# Designing a minibinder against TsaE

Our target is the tRNA threonylcarbamoyladenosine biosynthesis protein TsaE from Halanaerobium.

Target sequence: MTREELKFISSSAEQSIEFAKKIAAYLDPPSLILLKGELGSGKTLMAQGIASALGYEDEVTSPTFNLVQEYRAAQEIIHMDLYRLDKSEELIEIGFEDYLNRDAVILIEWPEIALSLIPADFIFIEIIKKTNDKREIIISGEGKKAERLVERLFKNVNSRD

Starting binder: GNLADNFFLRVTQERVRVADVAAAVAEITRLVNERYPEHVYELVSLDAERDGDYADITLEFQLV

Folding the sequences together gives this model.
């Protein structure tokens, strides 16, 4: 069985934001986006780029301590950071599954503890630090809608226009 | 576009027999070019992570 992913090599925060905006252009809300990467890899920068493309004009910071932040734009955006959670029971306490039912674009940093509750259609973005300001940003889709997004993204980023 | 050269299609296939890696690479390349028929995609990276007689292979393609 083969798996297909799109890899983008970013050389700057600006390029990472521009790639995030390209991803956002193909979203079909409700959408679930899982963000994986080391501390300081650029997960929140990707979240900012996506939120900006969806019309949210204020600063985006990671909700590491308050767990969930909601952004009011034409498209509702829910930004979660699960880094501090130790037990999956804590997801129930914050109403995690109720958030998943919202008509929103949902961005989840540090999603591992929640993976058993994640539905079978999501976009997965992994950010790997390289030297200096370089990042490898790898996007894949689980489920038909997400896989279609990745396919459309690849077809359009290889256009010479 | 100005970012097009920074994008790669990455294809992974697990548990390929080491003896079959060349054939698997050729088949994946054929399928990639069938899926995206307007252009020729060139294999620019192959990684094989071997475990005995099997390997997990990762291929990266870029537009020619």
């Amino acid at each position: 069985m083969t798996r297909e992913e799109l890899k983008f090599i970013s050389s700057s925060a600006e390029q990472s934001i521009e790639f995030a905006k390209k991803i956002a252009a193909y979203l079909d809300p409700p959408s679930l986006i899982l963000l994986k990467g080391e501390l300081g890899s650029g997960k929140t920068l990707m979240a900012q780029g996506i939120a900006s493309a969806l019309g949210y004009e204020d600063e985006v910071t990671s909700p590491t301590f308050n767990l969930v932040q909601e952004y009011r734009a034409a498209q509702e955006i829910i930004h979660m950071d699960l880094y501090r959670l130790d037990k999956s029971e804590e997801l129930i306490e914050i109403g995690f599954e109720d958030y998943l039912n919202r008509d929103a674009v949902i961005l989840i940093e540090w999603p591992e503890i929640a993976l058993s509750l994640i539905p079978a259609d999501f976009i997965f973005i992994e950010i790997i630090k390289k030297t200096n300001d370089k990042r490898e940003i790898i996007i894949s889709g689980e489920g038909k809608k997400a896989e279609r997004l990745v396919e459309r993204l690849f077809k359009n980023v290889n256009s010479r226009d | 576009g100005n970012l097009a050269d920074n994008f790669f299609l990455r294809v992974t296939q697990e548990r390929v027999r080491v003896a079959d890696v060349a054939a698997a690479v050729a088949e994946i390349t054929r399928l990639v070019n069938e899926r995206y028929p307007e252009h020729v995609y060139e294999l620019v990276s192959l990684d094989a992570e071997r475990d005995g007689d099997y390997a997990d292979i990762t291929l990266e393609f870029q537009l020619v």

Every structure here, and every gain, loss or tie, is computed rather than measured.

## The first strand and the loop before it

We begin by changing the binder's aspartate 5 to tyrosine and valine 11 to asparagine. This form is predicted to perform worse than the baseline, our best design so far. In the first strand, Val11 rests against the target's Thr2, while polar Asn11 only grazes it, and binder Gln13 loses its packing there too. Tyr5, in the loop, finds no lasting partner.

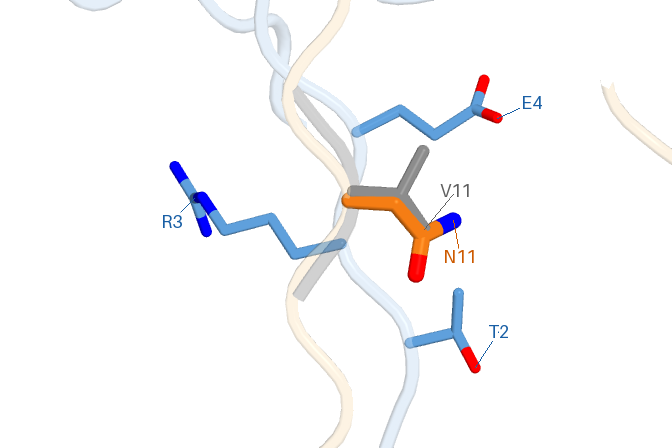
Valine 11 to asparagine, with the old side chain gray, the new one orange, and target Thr2, Arg3 and Glu4 blue. Here and below, any dashes link polar atoms that lie close in one sampled model; the text goes by what most predictions agree on, which may be fewer bonds.

Next come alanine 4 to proline and phenylalanine 7 to leucine. The pair is predicted to match the baseline, which stays. Leu7 keeps the ring's hydrophobic partners, target Leu6, Phe8, Phe19 and Val157, and adds Phe154, so an aromatic side chain seems optional here. Pro4 settles against target Val157 and Asn158.

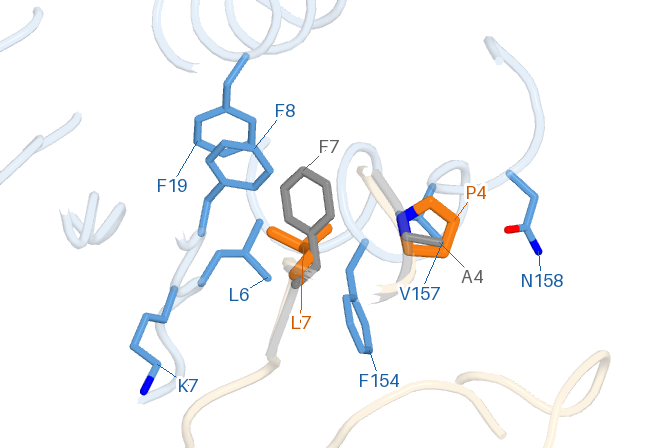
Phenylalanine 7 to leucine and alanine 4 to proline, near target Phe8, Phe19 and Val157.

Now take leucine 3 to valine, phenylalanine 7 to lysine and glutamate 60 to phenylalanine. The modelled binder falls far below the baseline, with no reliable placement on the target. A lysine charge in that hydrophobic patch is a plausible cause, though we have no new contacts to check.

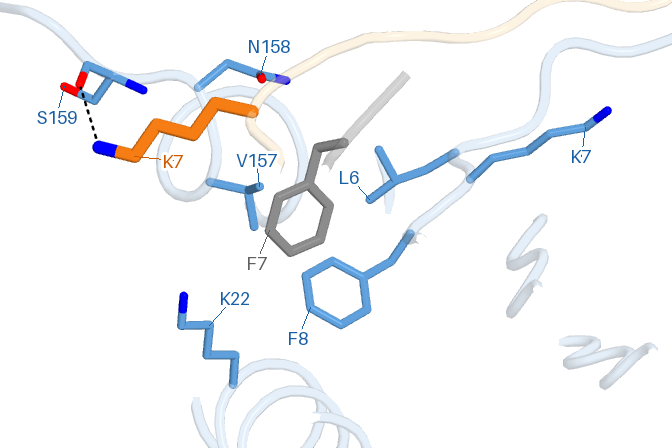
Phenylalanine 7 to lysine, with target Leu6, Phe8, Lys22 and Val157.

We try alanine 4 to histidine, asparagine 6 to phenylalanine, phenylalanine 7 to leucine and tyrosine 41 to methionine. Predicted performance is on a par with the baseline, so none is kept. Phe6 preserves the backbone hydrogen bond to target Ile9, which needs no particular side chain. Leu7 again covers the hydrophobic patch, and Met41 takes over the contact with target Phe154.

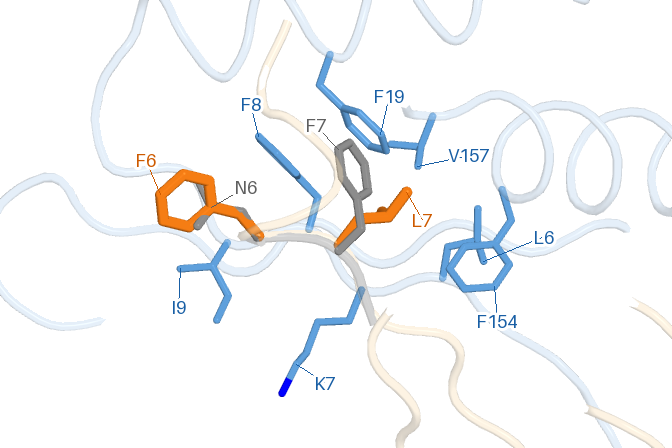
Phenylalanine 7 to leucine and asparagine 6 to phenylalanine, beside target Phe8, Ile9 and Phe19.

Our next set is phenylalanine 8 to glutamine, glutamate 14 to valine, arginine 35 to histidine and leucine 63 to tyrosine. In the prediction, it underperforms the baseline. Gln8 hydrogen-bonds to target Lys7 but gives up the ring's packing on Ile9. In the binder's helix, His35 trades salt bridges to target Glu4 and Glu151 for a hydrogen bond to the latter. Either loss could matter.

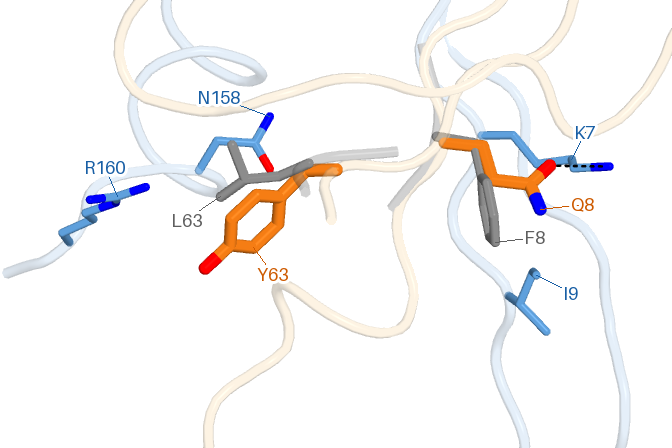
Phenylalanine 8 to glutamine and leucine 63 to tyrosine, with target Lys7, Ile9 and Asn158.

## The opening loop and the target's helices

Consider glycine 1 to serine, leucine 3 to phenylalanine, phenylalanine 7 to alanine and arginine 35 to lysine. This binder is predicted to outperform the baseline, and all four edits carry forward. Where Leu3 touches target Phe8 and Gln15, Phe3 spans target Phe8, Phe19, Lys22 and Val157. Little Ala7 retains only Val157, and Lys35 preserves the salt bridges. The loop's new ring seems to take over from the one the strand gives up, although no edit is tested alone.

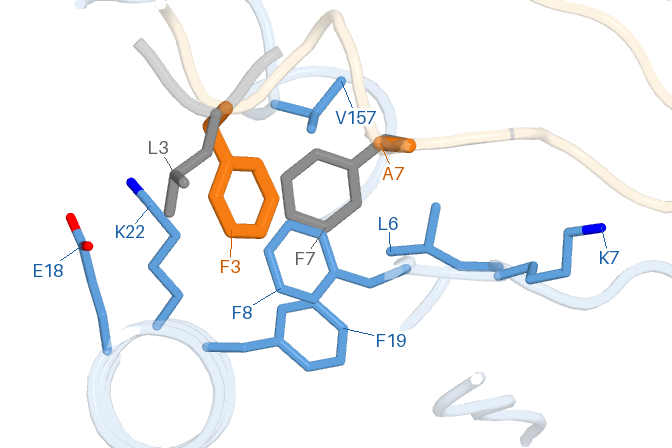
Leucine 3 to phenylalanine and phenylalanine 7 to alanine, among target Phe8, Phe19, Lys22 and Val157.

From there we change asparagine 2 to proline, alanine 4 to arginine, glutamine 13 to glutamate and glutamate 60 to aspartate. This form is expected to perform about as well as the baseline, which stands. Arg4 adds a backbone hydrogen bond to target Val157, and Asp60 still pairs with target Lys7. Binder Arg10, however, loses its salt bridge to target Glu5, so gains and losses may cancel.

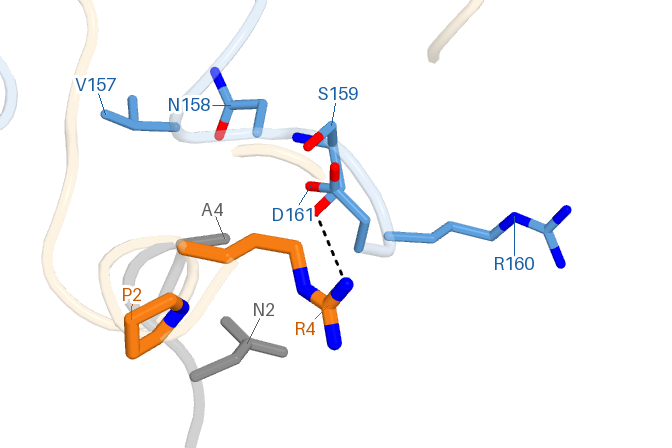
Alanine 4 to arginine and asparagine 2 to proline, along target Val157 through Asp161.

How about alanine 4 to aspartate, asparagine 6 to aspartate and lysine 35 to arginine? The set's computed standing is below the baseline. Both aspartates keep their predecessors' contacts, and Arg35 keeps the salt bridges. Binder Leu9 and Tyr36 lose contacts with target Glu4, but the edited positions themselves offer little explanation.

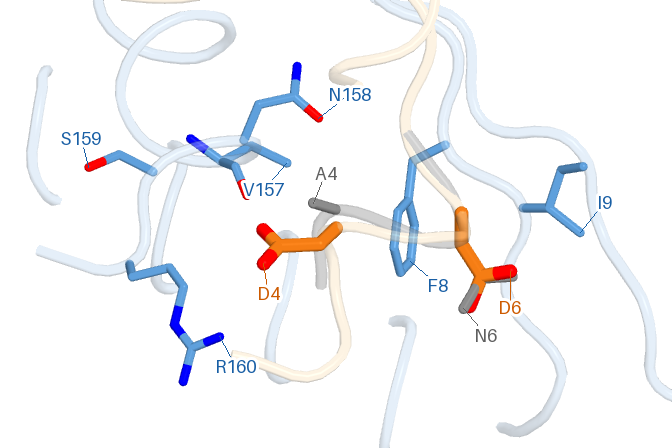
Asparagine 6 to aspartate and alanine 4 to aspartate, near target Phe8, Ile9 and Asn158.

## The paired strands and their flanks

We turn to alanine 4 to leucine, arginine 10 to tyrosine and isoleucine 28 to serine. The binder is predicted to underperform the baseline by a wide margin, and no trustworthy complex emerges. Tyrosine cannot reproduce Arg10's salt bridge to target Glu5, and serine removes hydrophobic bulk from the helix beside target Thr2. Both are suspects.

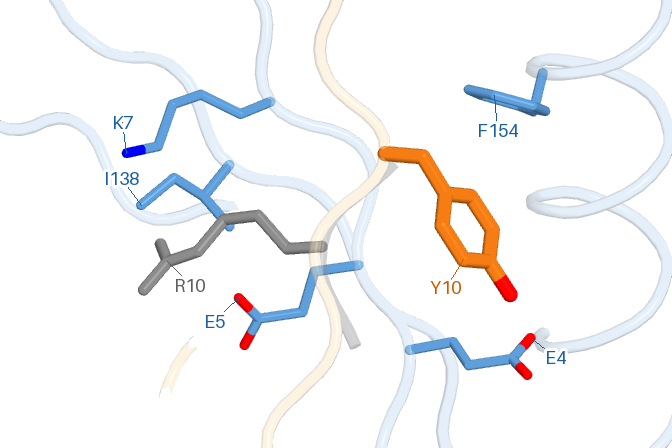
Arginine 10 to tyrosine, with target Glu5, Lys7 and Ile138.

Next we change leucine 9 to asparagine, glutamate 14 to tryptophan, glutamate 60 to phenylalanine and leucine 63 to glutamine. This form fares far worse than the baseline in the prediction, and its position on the target is uncertain. In the baseline, Leu9 lies against target Glu4 and Phe154. A polar amide probably suits that aromatic neighbor poorly, but the other edits may share the blame.

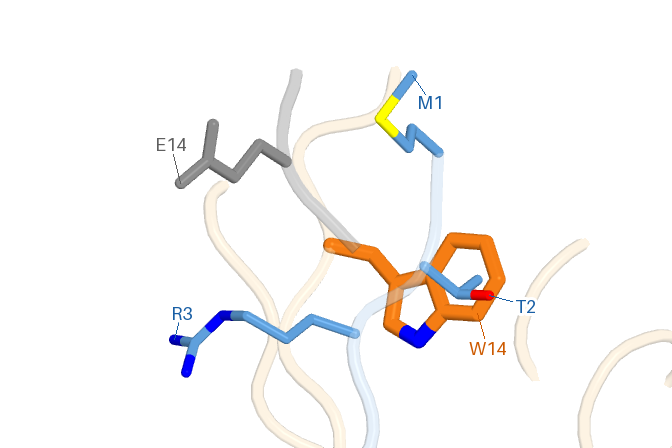
Glutamate 14 to tryptophan, with the variant laid onto the earlier design's pose beside target Met1, Thr2 and Arg3.

Here we combine phenylalanine 3 to tryptophan, phenylalanine 8 to leucine, glutamine 13 to valine and leucine 63 to tyrosine. The set is predicted to trail the baseline. Trp3 additionally reaches target Glu18, and Tyr63 hydrogen-bonds to target Arg160. Yet Leu8 lets go of target Ile9, and Val13 hardly reaches target Thr2. The lost packing along the strand may outweigh those additions.

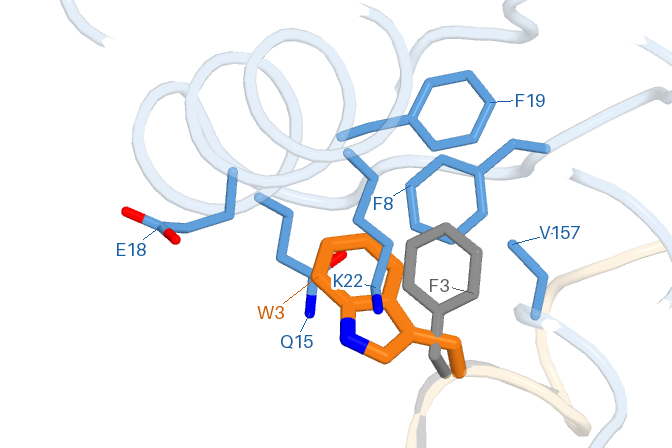
Phenylalanine 3 to tryptophan, among target Phe8, Glu18, Phe19 and Lys22.

Now we assess alanine 4 to serine, valine 11 to alanine, glutamate 14 to leucine and tyrosine 41 to phenylalanine. The modelled binder underperforms the baseline. Ser4 gains a hydrogen bond to target Asn158, but Phe41, lacking the hydroxyl, loses one and only brushes target Phe154. Leu14 reaches target Thr2 while binder positions 11 and 13 release it, echoing our first variant.

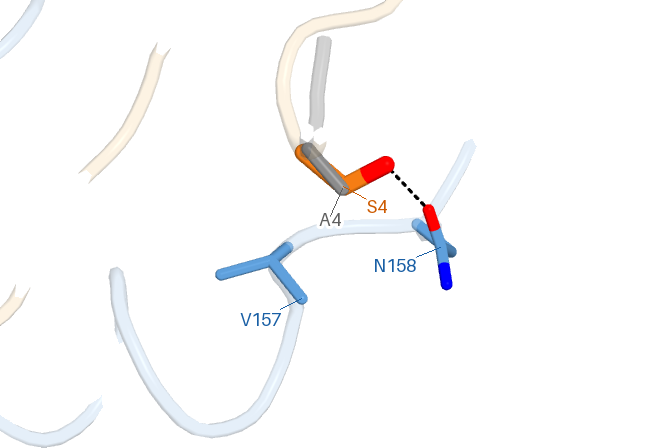
Alanine 4 to serine, beside target Val157 and Asn158.

Take asparagine 2 to histidine, alanine 4 to glycine, phenylalanine 8 to tryptophan and isoleucine 28 to lysine. This form is predicted to perform far worse than the baseline. Trp8 keeps the old contacts, while Gly4 and Lys28 add hydrogen bonds to target Val157 and Thr2, respectively. But binder Val11 and Gln13 come away from that threonine, and binder Leu9 from target Glu4. Perhaps a charge at position 28 disturbs how the helix supports the strand.

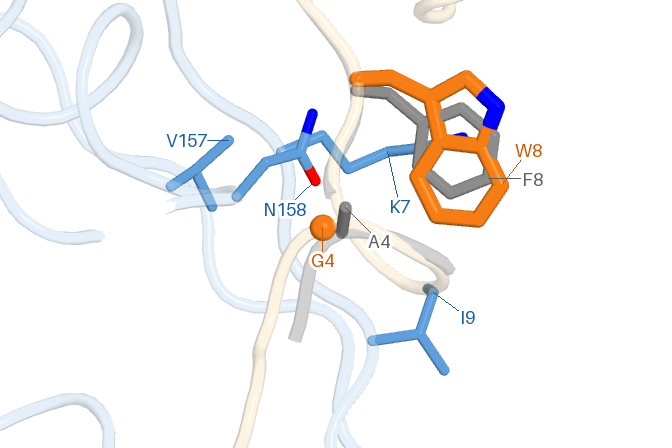
Phenylalanine 8 to tryptophan and alanine 4 to glycine, with target Lys7, Ile9 and Val157.

Then come asparagine 2 to aspartate, alanine 7 to leucine, arginine 10 to lysine and glutamine 13 to methionine. By computation the set matches the baseline, and we leave it behind. Leu7 reaches across the hydrophobic patch, and Met13 holds target Thr2. Lys10 keeps the backbone bond to target Glu5 but loses the salt bridge. With binder Phe3 present, more bulk at position 7 may add little, or the lost bridge may offset it.

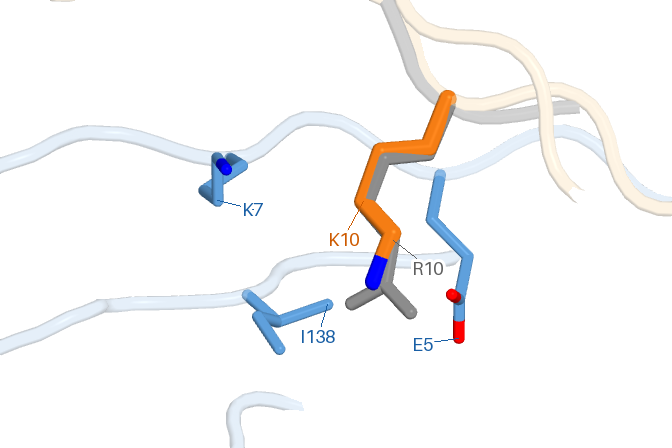
Arginine 10 to lysine, with target Glu5, Lys7 and Ile138.

## Around the target's C-terminal end

We assess alanine 4 to arginine with leucine 31 to arginine. The binder is expected to perform like the baseline, so neither edit is adopted. Arg4 again bonds to the backbone of target Val157, but it brings a positive charge near target Arg160, possibly offsetting the gain. Binder position 31 has no stable target contact either way.

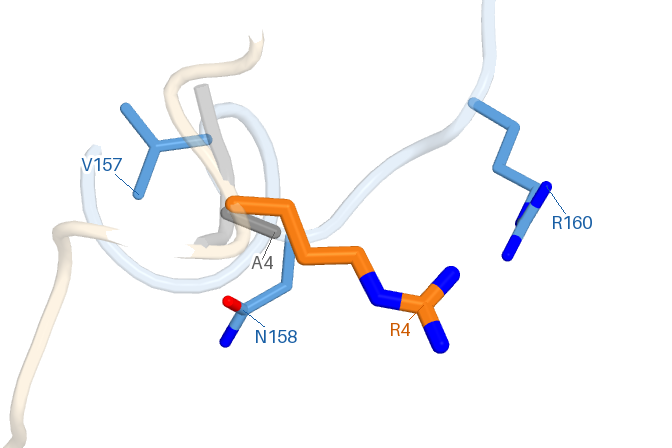
Alanine 4 to arginine, near target Val157, Asn158 and Arg160.

Next are histidine 39 to asparagine and leucine 59 to proline. This form is predicted to perform better than the baseline and replaces it. Asn39, in a loop, only skims target Lys155 and Asn158, and position 59, in the third strand, has no lasting target contact before or after. Binder Ala4 gains packing on target Val157 while binder Ile28 leaves target Thr2. These contacts don't really explain the improvement.

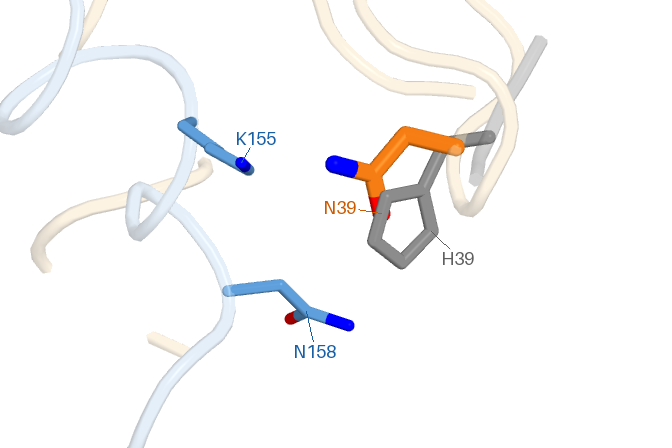
Histidine 39 to asparagine, beside target Lys155 and Asn158.

Onto that we add alanine 4 to arginine, glutamate 60 to leucine and leucine 63 to alanine. The set is predicted to outperform the baseline, and we keep it. Arg4 hydrogen-bonds to the backbone of target Val157 and Asn158, and lies against Arg160 despite their like charges. Leu60 gives up the salt bridge to target Lys7, and Ala63 mostly withdraws from target Asn158. Since earlier Arg4 variants only tie, any benefit from it probably depends on its surroundings, perhaps the room Ala63 leaves.

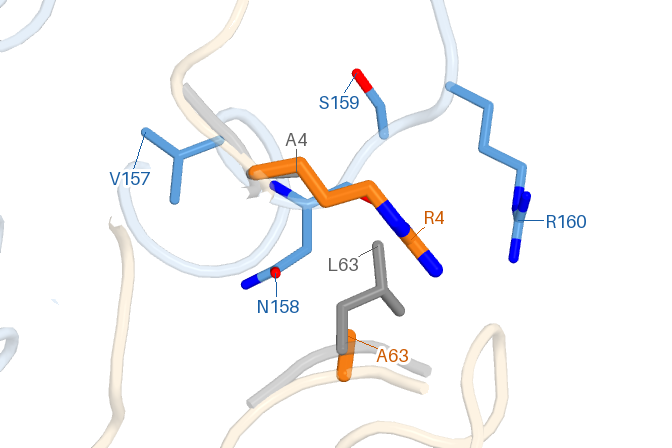
Alanine 4 to arginine and leucine 63 to alanine, along target Val157 through Arg160.

## The whole interface

That variant is our best overall, predicted to be far better than the start. It carries Ser1, Phe3, Arg4, Ala7, Lys35, Asn39, Pro59, Leu60 and Ala63, and its interface is modelled with confidence.

Final binder: SNFRDNAFLRVTQERVRVADVAAAVAEITRLVNEKYPENVYELVSLDAERDGDYADITPLFQAV

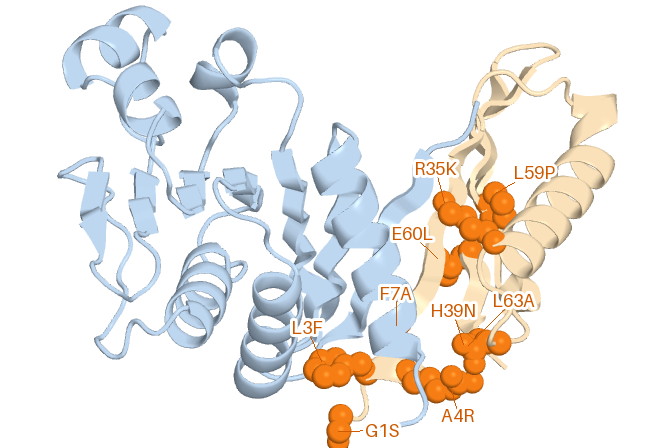
The final complex, with the target pale blue, the binder pale orange and side chains that differ from the start as orange spheres.

So what does this target want? The predictions favor a strand paired with its N-terminal strand, through backbone bonds from binder positions 6, 8, 10 and 12 to target Ile9, Lys7, Glu5 and Arg3. Along the binder's strand, they favor Phe8 over target Ile9, hydrophobic Leu9 against target Phe154, and a positive side chain at 10. Binder Val11 and a long side chain at 13 hold target Thr2.

They also favor covering target Phe8, Phe19 and Val157 with a large hydrophobic residue, in our best design Phe3 alongside a small Ala7. On the binder's helix, lysine or arginine at 35 meets target Glu4 and Glu151. Binder Tyr36 and Tyr41 lie on target Phe154, and binder Arg4 engages the target's tail. The salt bridge from binder position 60 appears dispensable.

The cautions all come from combined edits. In the binder, the predictions lean against lysine at 7, replacing Phe8 or Val11, polar residues at 9 or 28, tyrosine at 10 or 63, and phenylalanine at 60. They favor preserving the packing along the paired strands over collecting extra contacts at the edges.